# A minibinder against a carrier domain-containing protein

The target was a carrier domain-containing protein from Pseudomonadota.

Target sequence: MENIRAQIREFLSRATNGAAIEDNTNIFELGLAHSLFTVQMILFIEGKFGIELELDDIKPEDISTIAKISELISTHLVAENRELEHAAS

Starting binder sequence: MPLTEEEKKSLREELFDFYREVDSKEIFKRFYKIAVFLYERFGFFSEDQMRVIKEVYEEIMNQ

A model of the two together, with the target as the first chain:
């Protein structure tokens, strides 16, 4: 969780010219996440963490803060690891 | 609200710059799918912006 949060924070920091963003701050309300940036952020998440998000399951709240984004990623990674453990025999 | 010609040109340049950076039609295809999803489900992008995005996507995929 903290490593995931740090990576998301770093991505956002580069996009906002070094702004410090708190984990529970809504990035859309600050005007930090405009439409094209949001597409790039989702792509970054998929590529960085090796996951493919199910777009039909994503709600605006799920990607509104660093904490929510990290939770979404962690949920996918935990589910993937659980499947690998069951398949490992 | 319609985009000016300068705004359209700026958006096209940004999209082509992104494509050059990722250097992959597969990644750009995913980019476009996400953009369409955000437009249809979240209401992101104007109609004019999506028209420009679609035009660039088609240009890239036909290369």
């Amino acid at each position: 969780m903290e490593n995931i949060r740090a990576q998301i924070r770093e991505f956002l920091s580069r996009a906002t010219n070094g702004a410090a963003i708190e984990d529970n701050t809504n990035i859309f309300e600050l005007g930090l996440a405009h439409s094209l940036f949001t597409v790039q952020m989702i792509l970054f998440i998929e590529g960085k963490f090796g996951i493919e998000l199910e777009l039909d399951d994503i709600k605006p709240e799920d990607i509104s803060t660093i904490a929510k984004i990290s939770e979404l990623i962690s949920t996918h990674l935990v589910a993937e690891n659980r499947e690998l453990e069951h398949a490992a025999s | 609200m319609p985009l000016t010609e300068e705004e359209k040109k700026s958006l096209r340049e940004e999209l082509f710059d992104f494509y050059r950076e990722v250097d992959s039609k597969e990644i750009f295809k995913r980019f476009y799918k996400i953009a369409v999803f955000l437009y249809e489900r979240f209401g992101f992008f104007s109609e004019d912006q999506m028209r420009v995005i679609k035009e660039v996507y088609e240009e890239i995929m036909n290369q």

All structures and binding outcomes here were predicted by computation; none was measured.

## The end of helix 2 and the following loop

In trial 1, with tryptophan in place of binder Phe42 and methionine in place of Phe44, the design was predicted to bind more tightly. Trp42, on helix 2, kept the packing on target Ile58, Lys59 and Pro60 and also reached Ile63. Met44, in the loop, touched the same residues as before. The larger ring plausibly buried more hydrophobic surface, although neither substitution was tested alone. Both were carried forward into the parent, the best design so far.

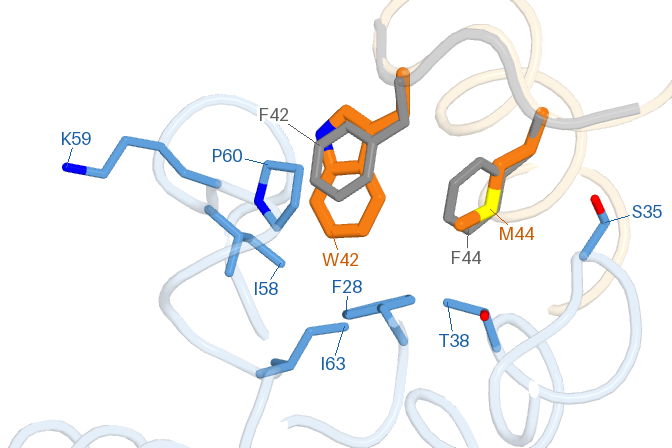
Tryptophan and methionine in place of binder Phe42 and Phe44 (old side chains gray, new orange), near target Phe28, Pro60 and Ile63 (blue). Dashes in these pictures mark polar contacts in a single prediction; the text counts only contacts that most of the models share.

## Helices 1 and 2 opposite target Gln40 and Leu43

With tyrosine in place of binder Phe18 and arginine in place of Glu21, trial 2 matched the parent in predicted binding. On helix 1, Tyr18 preserved the ring's packing on target Gln40 and Leu43, while Arg21 only grazed Gln40. Neither was kept.

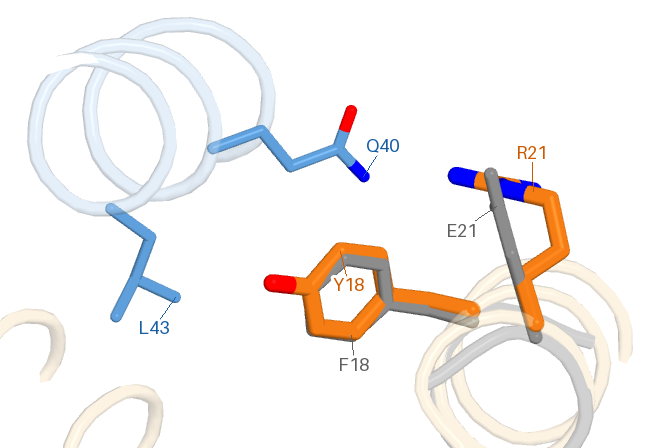
Tyrosine and arginine in place of binder Phe18 and Glu21, near target Gln40 and Leu43.

Modelling of tyrosine in place of both binder Glu14 and Phe18, histidine in place of Phe31 and leucine in place of Met44 put trial 3 level with the parent, which was retained. Tyr14 added a hydrogen bond to target Gln40, but Tyr18, His31 and Leu44 lost target Leu43, Leu36 and Phe28, respectively. Gains and losses may have cancelled.

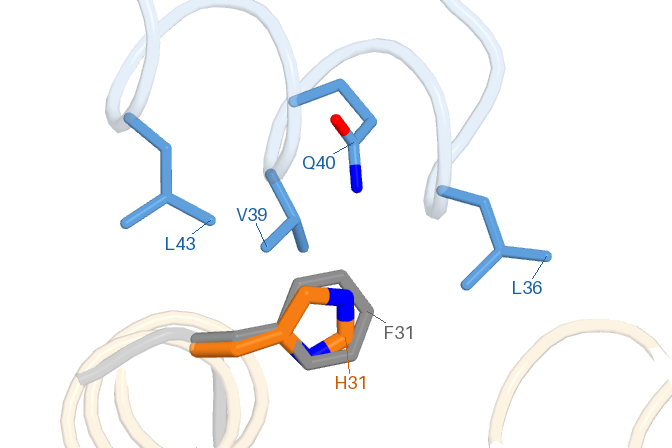
Histidine in place of binder Phe31, near target Leu36, Val39 and Leu43.

## The surface around target Ser35 and Val39

In trial 4, serine in place of binder Ala35 and arginine in place of Phe45 were predicted to loosen binding, and were discarded. Ser35 of the binder, like the alanine, hardly met the target. In the loop, Arg45 hydrogen-bonded to target Ser35 but gave up the ring's packing on target Ser35, Leu36 and Val39. Polar bonds apparently did not make up for that hydrophobic cover.

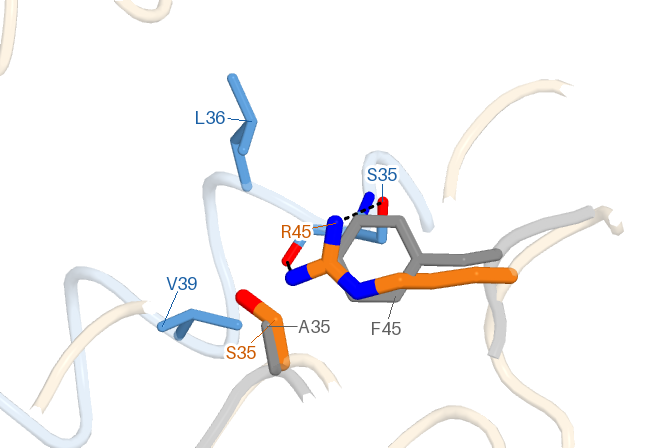
Serine and arginine in place of binder Ala35 and Phe45, near target Ser35, Leu36 and Val39.

In trial 5, the predicted effect of tryptophan in place of binder Ile34 and histidine in place of Phe45 was a large loss of binding. Ile34, on helix 2, had nestled among target Val39, Ile42, Leu43 and Leu55. Tryptophan, perhaps too bulky, traded target Val39 and Leu43 for Leu53 and Ile58, while His45 lost target Leu36 and Val39. The parent stood.

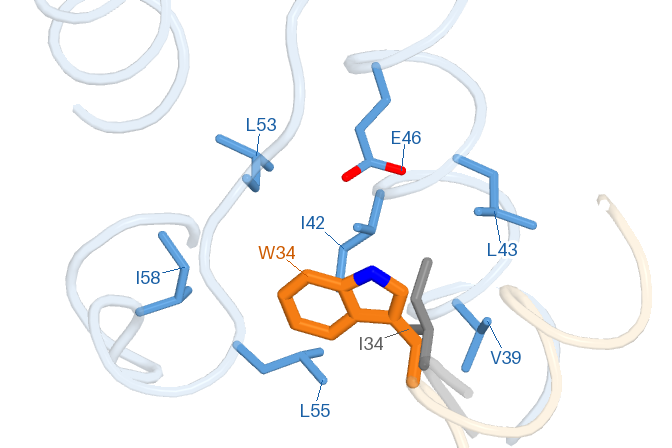
Tryptophan in place of binder Ile34, near target Val39, Ile42, Leu43 and Leu55.

## The helical face and its charged rim

With tyrosine in place of binder Arg30 and valine in place of Arg41, trial 6 was predicted to bind less tightly and was set aside. Arg30 had formed salt bridges with target Glu46 and Glu52 and a hydrogen bond to the target's Leu53 backbone; tyrosine's only polar bond was to target Glu46. Val41 lost the salt bridge to target Asp56. This acidic rim seemed to prefer long, positive side chains on helix 2.

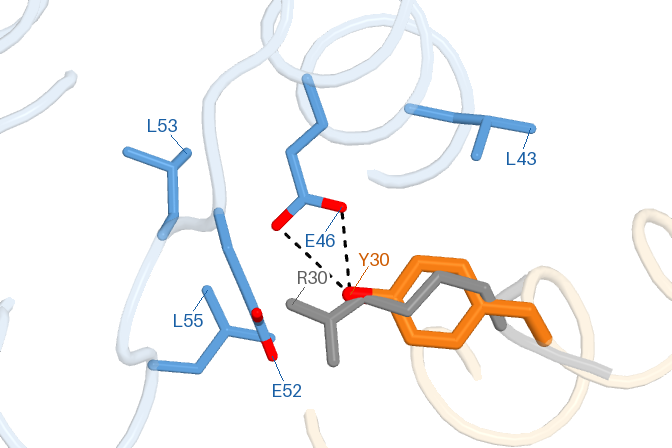
Tyrosine in place of binder Arg30, near target Glu46, Glu52 and Leu53.

With leucine in place of binder Phe18 and lysine in place of Ile27, trial 7 equalled the parent in modelled binding and did not replace it. Leu18 kept target Gln40 but lost Leu43, which Lys27, like the isoleucine, only brushed. Both positions appeared tolerant.

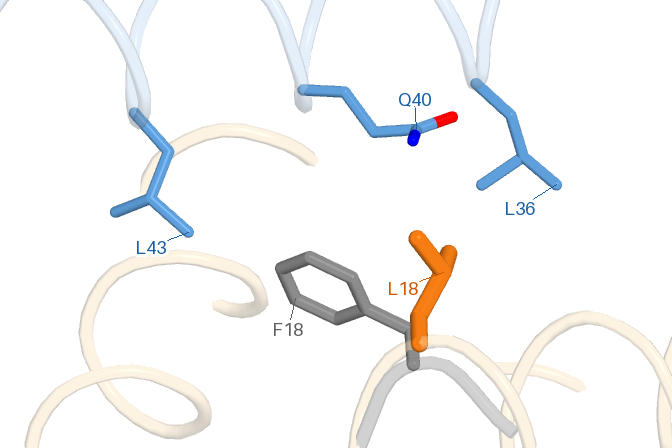
Leucine in place of binder Phe18, near target Leu36, Gln40 and Leu43.

Modelling of methionine in place of binder Arg30, tryptophan in place of Phe31, tyrosine in place of Ile34 and arginine in place of Phe45 put trial 8 far below the parent. No reliable complex emerged, so the new contacts were unknown. Lost salt bridges and crowding around target Val39 and Leu43 were possible causes. Nothing was carried forward.

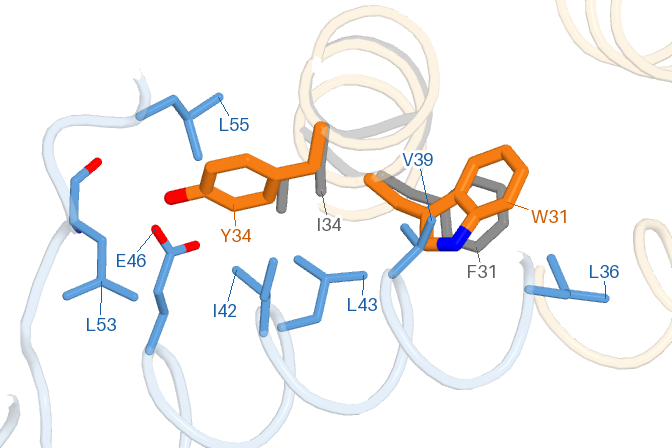
Tryptophan and tyrosine in place of binder Phe31 and Ile34, laid onto the parent's pose near target Val39, Ile42 and Leu43.

In trial 9, histidine in place of binder Arg30 and glutamate in place of Trp42 were expected to leave binding much weaker, and were dropped. Again the binder could not be placed with confidence. Histidine is shorter than arginine and mostly neutral, so it probably could not sustain the salt bridges, and glutamate would poorly suit hydrophobic target Ile58, Pro60 and Ile63.

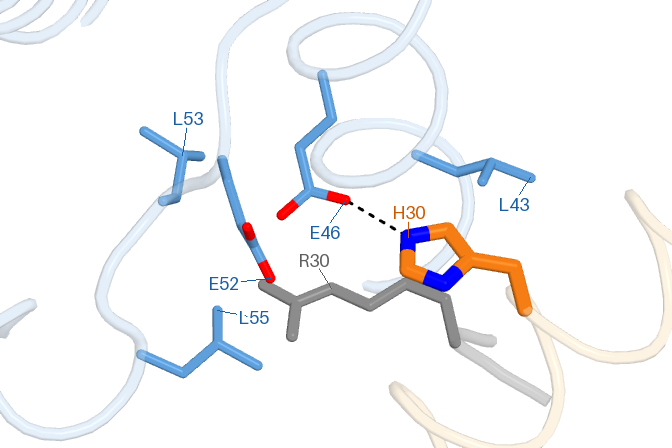
Histidine in place of binder Arg30, near target Glu46, Glu52 and Leu53.

## Target Leu36 and the periphery

In trial 10, the computed effect of alanine in place of binder Leu15, tyrosine in place of both Phe18 and Phe45, and methionine in place of Phe28 was tighter binding. Tyr45 kept the packing on target Ser35 and Val39 and hydrogen-bonded to that serine's backbone. It left target Leu36, which gained packing from binder Leu11 and Ile53 and a hydrogen bond to its backbone from binder Glu14.

Contacts at the other three substituted positions were unchanged, although the small Ala15 may have let neighbours settle around target Leu36. No single substitution could be credited, and all four passed into the new parent.

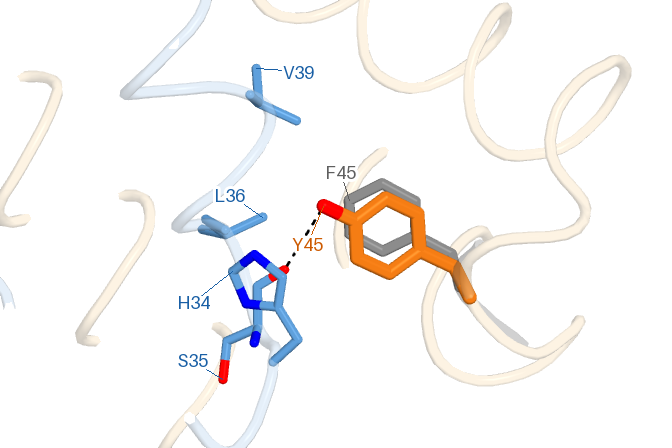
Tyrosine in place of binder Phe45, near target His34, Ser35, Leu36 and Val39.

With proline in place of binder Glu14, glutamate in place of Ala15 and lysine in place of both Phe37 and Tyr45, trial 11 was predicted to bind far less tightly and was rejected. Its placement was too uncertain to show contacts. Proline could have distorted helix 1 besides removing hydrogen bonds to target Ser35 and Leu36, and the lysines replaced rings that had covered target Leu55 and Val39.

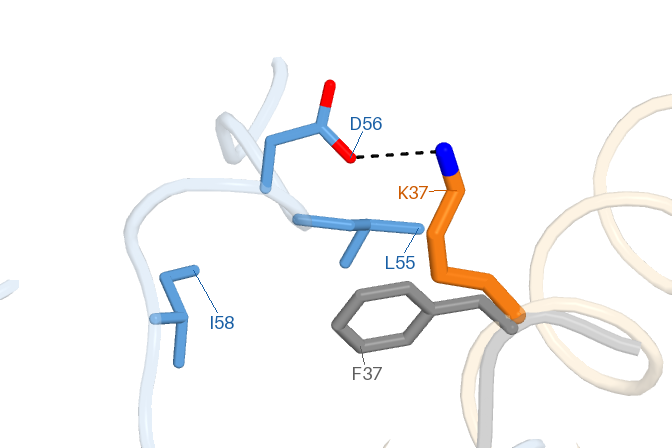
Lysine in place of binder Phe37, near target Leu55, Asp56 and Ile58.

With tyrosine in place of binder Leu11 and leucine in place of Ile27, trial 12 underperformed the parent in predicted binding and was not kept. Position 11 moved from target Leu36 to Ser35, and position 27 nearly lost touch with target Leu43. Poorer cover of these two leucines was a plausible cause.

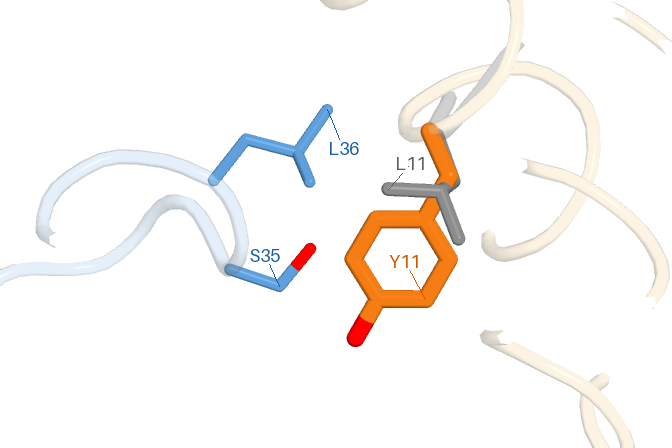
Tyrosine in place of binder Leu11, near target Ser35 and Leu36.

Modelling of tryptophan in place of binder Phe16 and glutamate in place of Arg51 put trial 13 level with the parent, which stayed. Neither position, on helices 1 and 3 respectively, made lasting contact with the target before or after, which probably explained why even a charge reversal mattered little.

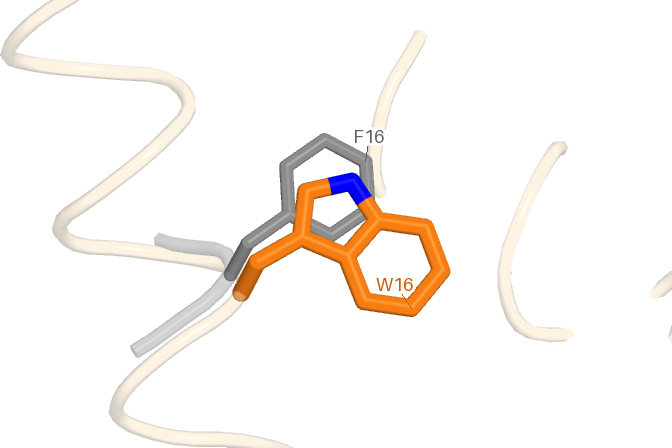
Tryptophan in place of binder Phe16, with no target residue near enough to draw.

## The hydrophobic centre and its flanks

In trial 14, histidine in place of both binder Glu14 and Met44 and leucine in place of both Phe31 and Trp42 were predicted to leave binding much weaker. His14 lost the hydrogen bonds to target Ser35 and Leu36, and Leu31 no longer reached that leucine. Leu42 kept only target Pro60 from tryptophan's broad footprint, while His44 still met target Thr38. Both flanks had apparently loosened, and the parent remained.

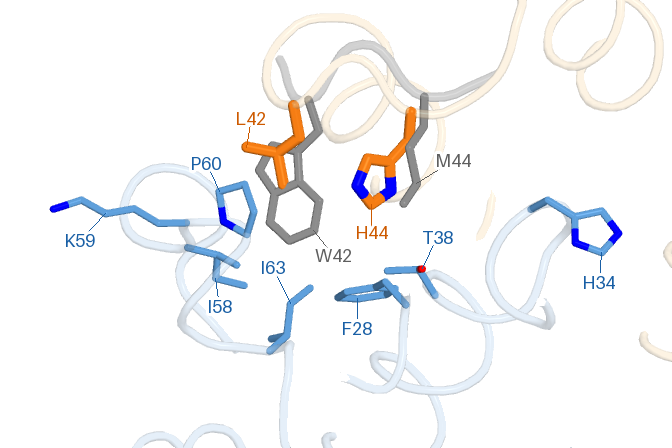
Leucine and histidine in place of binder Trp42 and Met44, near target Thr38, Ile58, Pro60 and Ile63.

In trial 15, the modelled effect of leucine in place of both binder Ile34 and Phe37, lysine in place of Leu38 and tyrosine in place of Arg41 was a steep drop in binding. The new leucines preserved their positions' contacts. Lys38, however, lost target Val39, and Tyr41 rested on target Asp56 without a salt bridge. Adding charge at the centre while removing it from the rim may have been costly. None was retained.

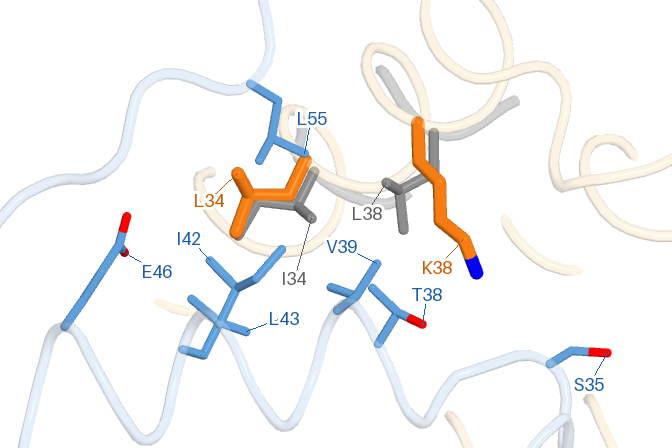
Leucine and lysine in place of binder Ile34 and Leu38, near target Thr38, Val39 and Ile42.

With glutamate in place of binder Phe31, isoleucine in place of Leu38, tyrosine in place of Met44 and leucine in place of Gln49, trial 16 was computed to bind far less tightly and was discarded. Target Leu36 lost its contacts with binder positions 31 and 14. Ile38 kept its partners, Tyr44 exchanged target Thr38 for Phe28 and Pro60, and Leu49 settled against target His34. Burying Glu31's charge beside target Val39 and Leu43 may have outweighed the new packing.

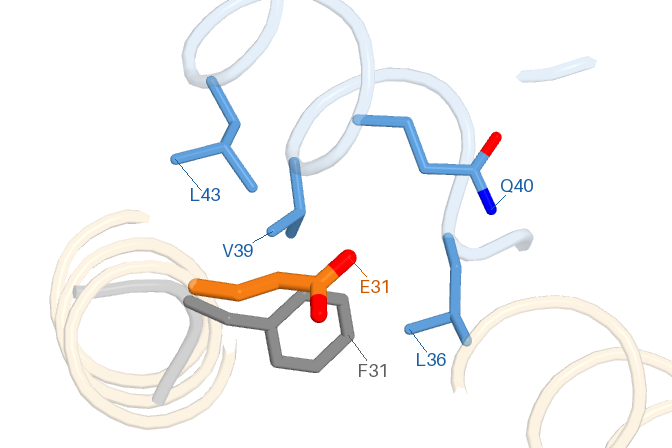
Glutamate in place of binder Phe31, near target Leu36, Val39 and Leu43.

With aspartate in place of binder Glu14, leucine in place of Phe37, tyrosine in place of Trp42 and glutamine in place of Tyr45, trial 17 fell below the parent in predicted binding and was not adopted. The shorter Asp14 lost its hydrogen bonds, Tyr42 lost target Ile58 and Ile63, and Gln45 lost target Val39 and the bond to the target's Ser35 backbone. New contacts, including Leu37's with target Ile58, apparently did not compensate.

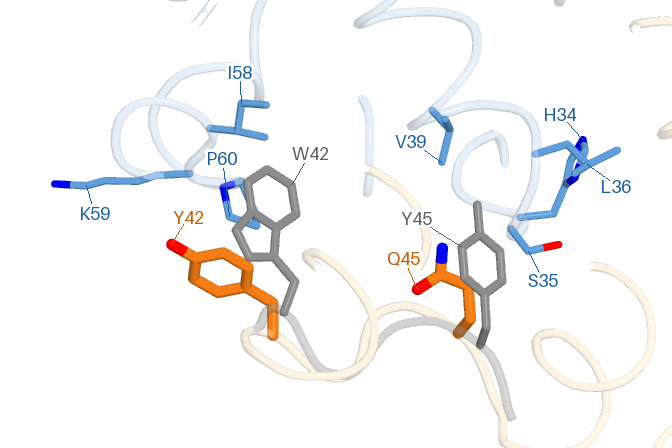
Tyrosine and glutamine in place of binder Trp42 and Tyr45, near target Ser35, Val39, Ile58 and Pro60.

## The interface as a whole

The best design came from trial 10 and was predicted to bind far better than the start. It carried Trp42 and Met44 from trial 1, together with Ala15, Tyr18, Met28 and Tyr45.

Final binder sequence: MPLTEEEKKSLREEAFDYYREVDSKEIMKRFYKIAVFLYERWGMYSEDQMRVIKEVYEEIMNQ

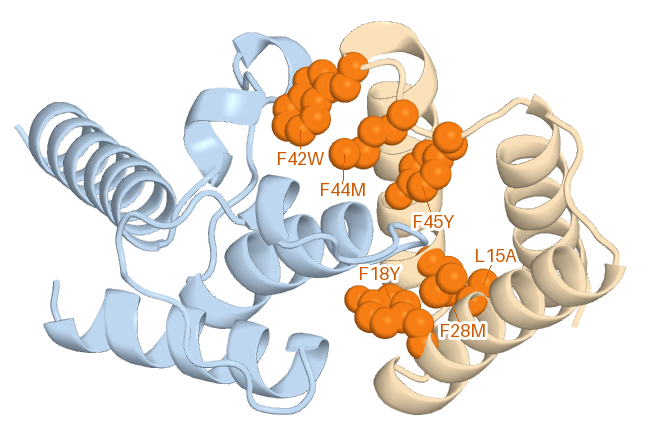
The final complex, with the target pale blue, the binder pale orange and side chains that differ from the start as orange spheres.

Because every trial combined substitutions, preferences at single positions remained inferences. The predictions favored a hydrophobic centre, with binder Phe31, Ile34, Phe37 and Leu38 covering target Leu36, Val39, Ile42, Leu43 and Leu55. At the rim they favored binder Arg30 and Arg41, paired with target Glu46 and Asp56.

On one flank, they favored a broad ring, binder Trp42, over target Ile58, Pro60 and Ile63. On the other, they favored tyrosine or phenylalanine at binder position 45, with binder Glu14 hydrogen-bonding to target Ser35 and the Leu36 backbone, and binder Leu11 and Ile53 against that leucine. Binder positions 16, 18, 21 and 51 tolerated the changes tried.

The designs that fared worse in the predictions suggested what to avoid: charge at binder positions 31 or 38, bulky rings at 34, loss of the rim arginines, small or charged residues at 42, and polar replacements for the six-membered ring at 45.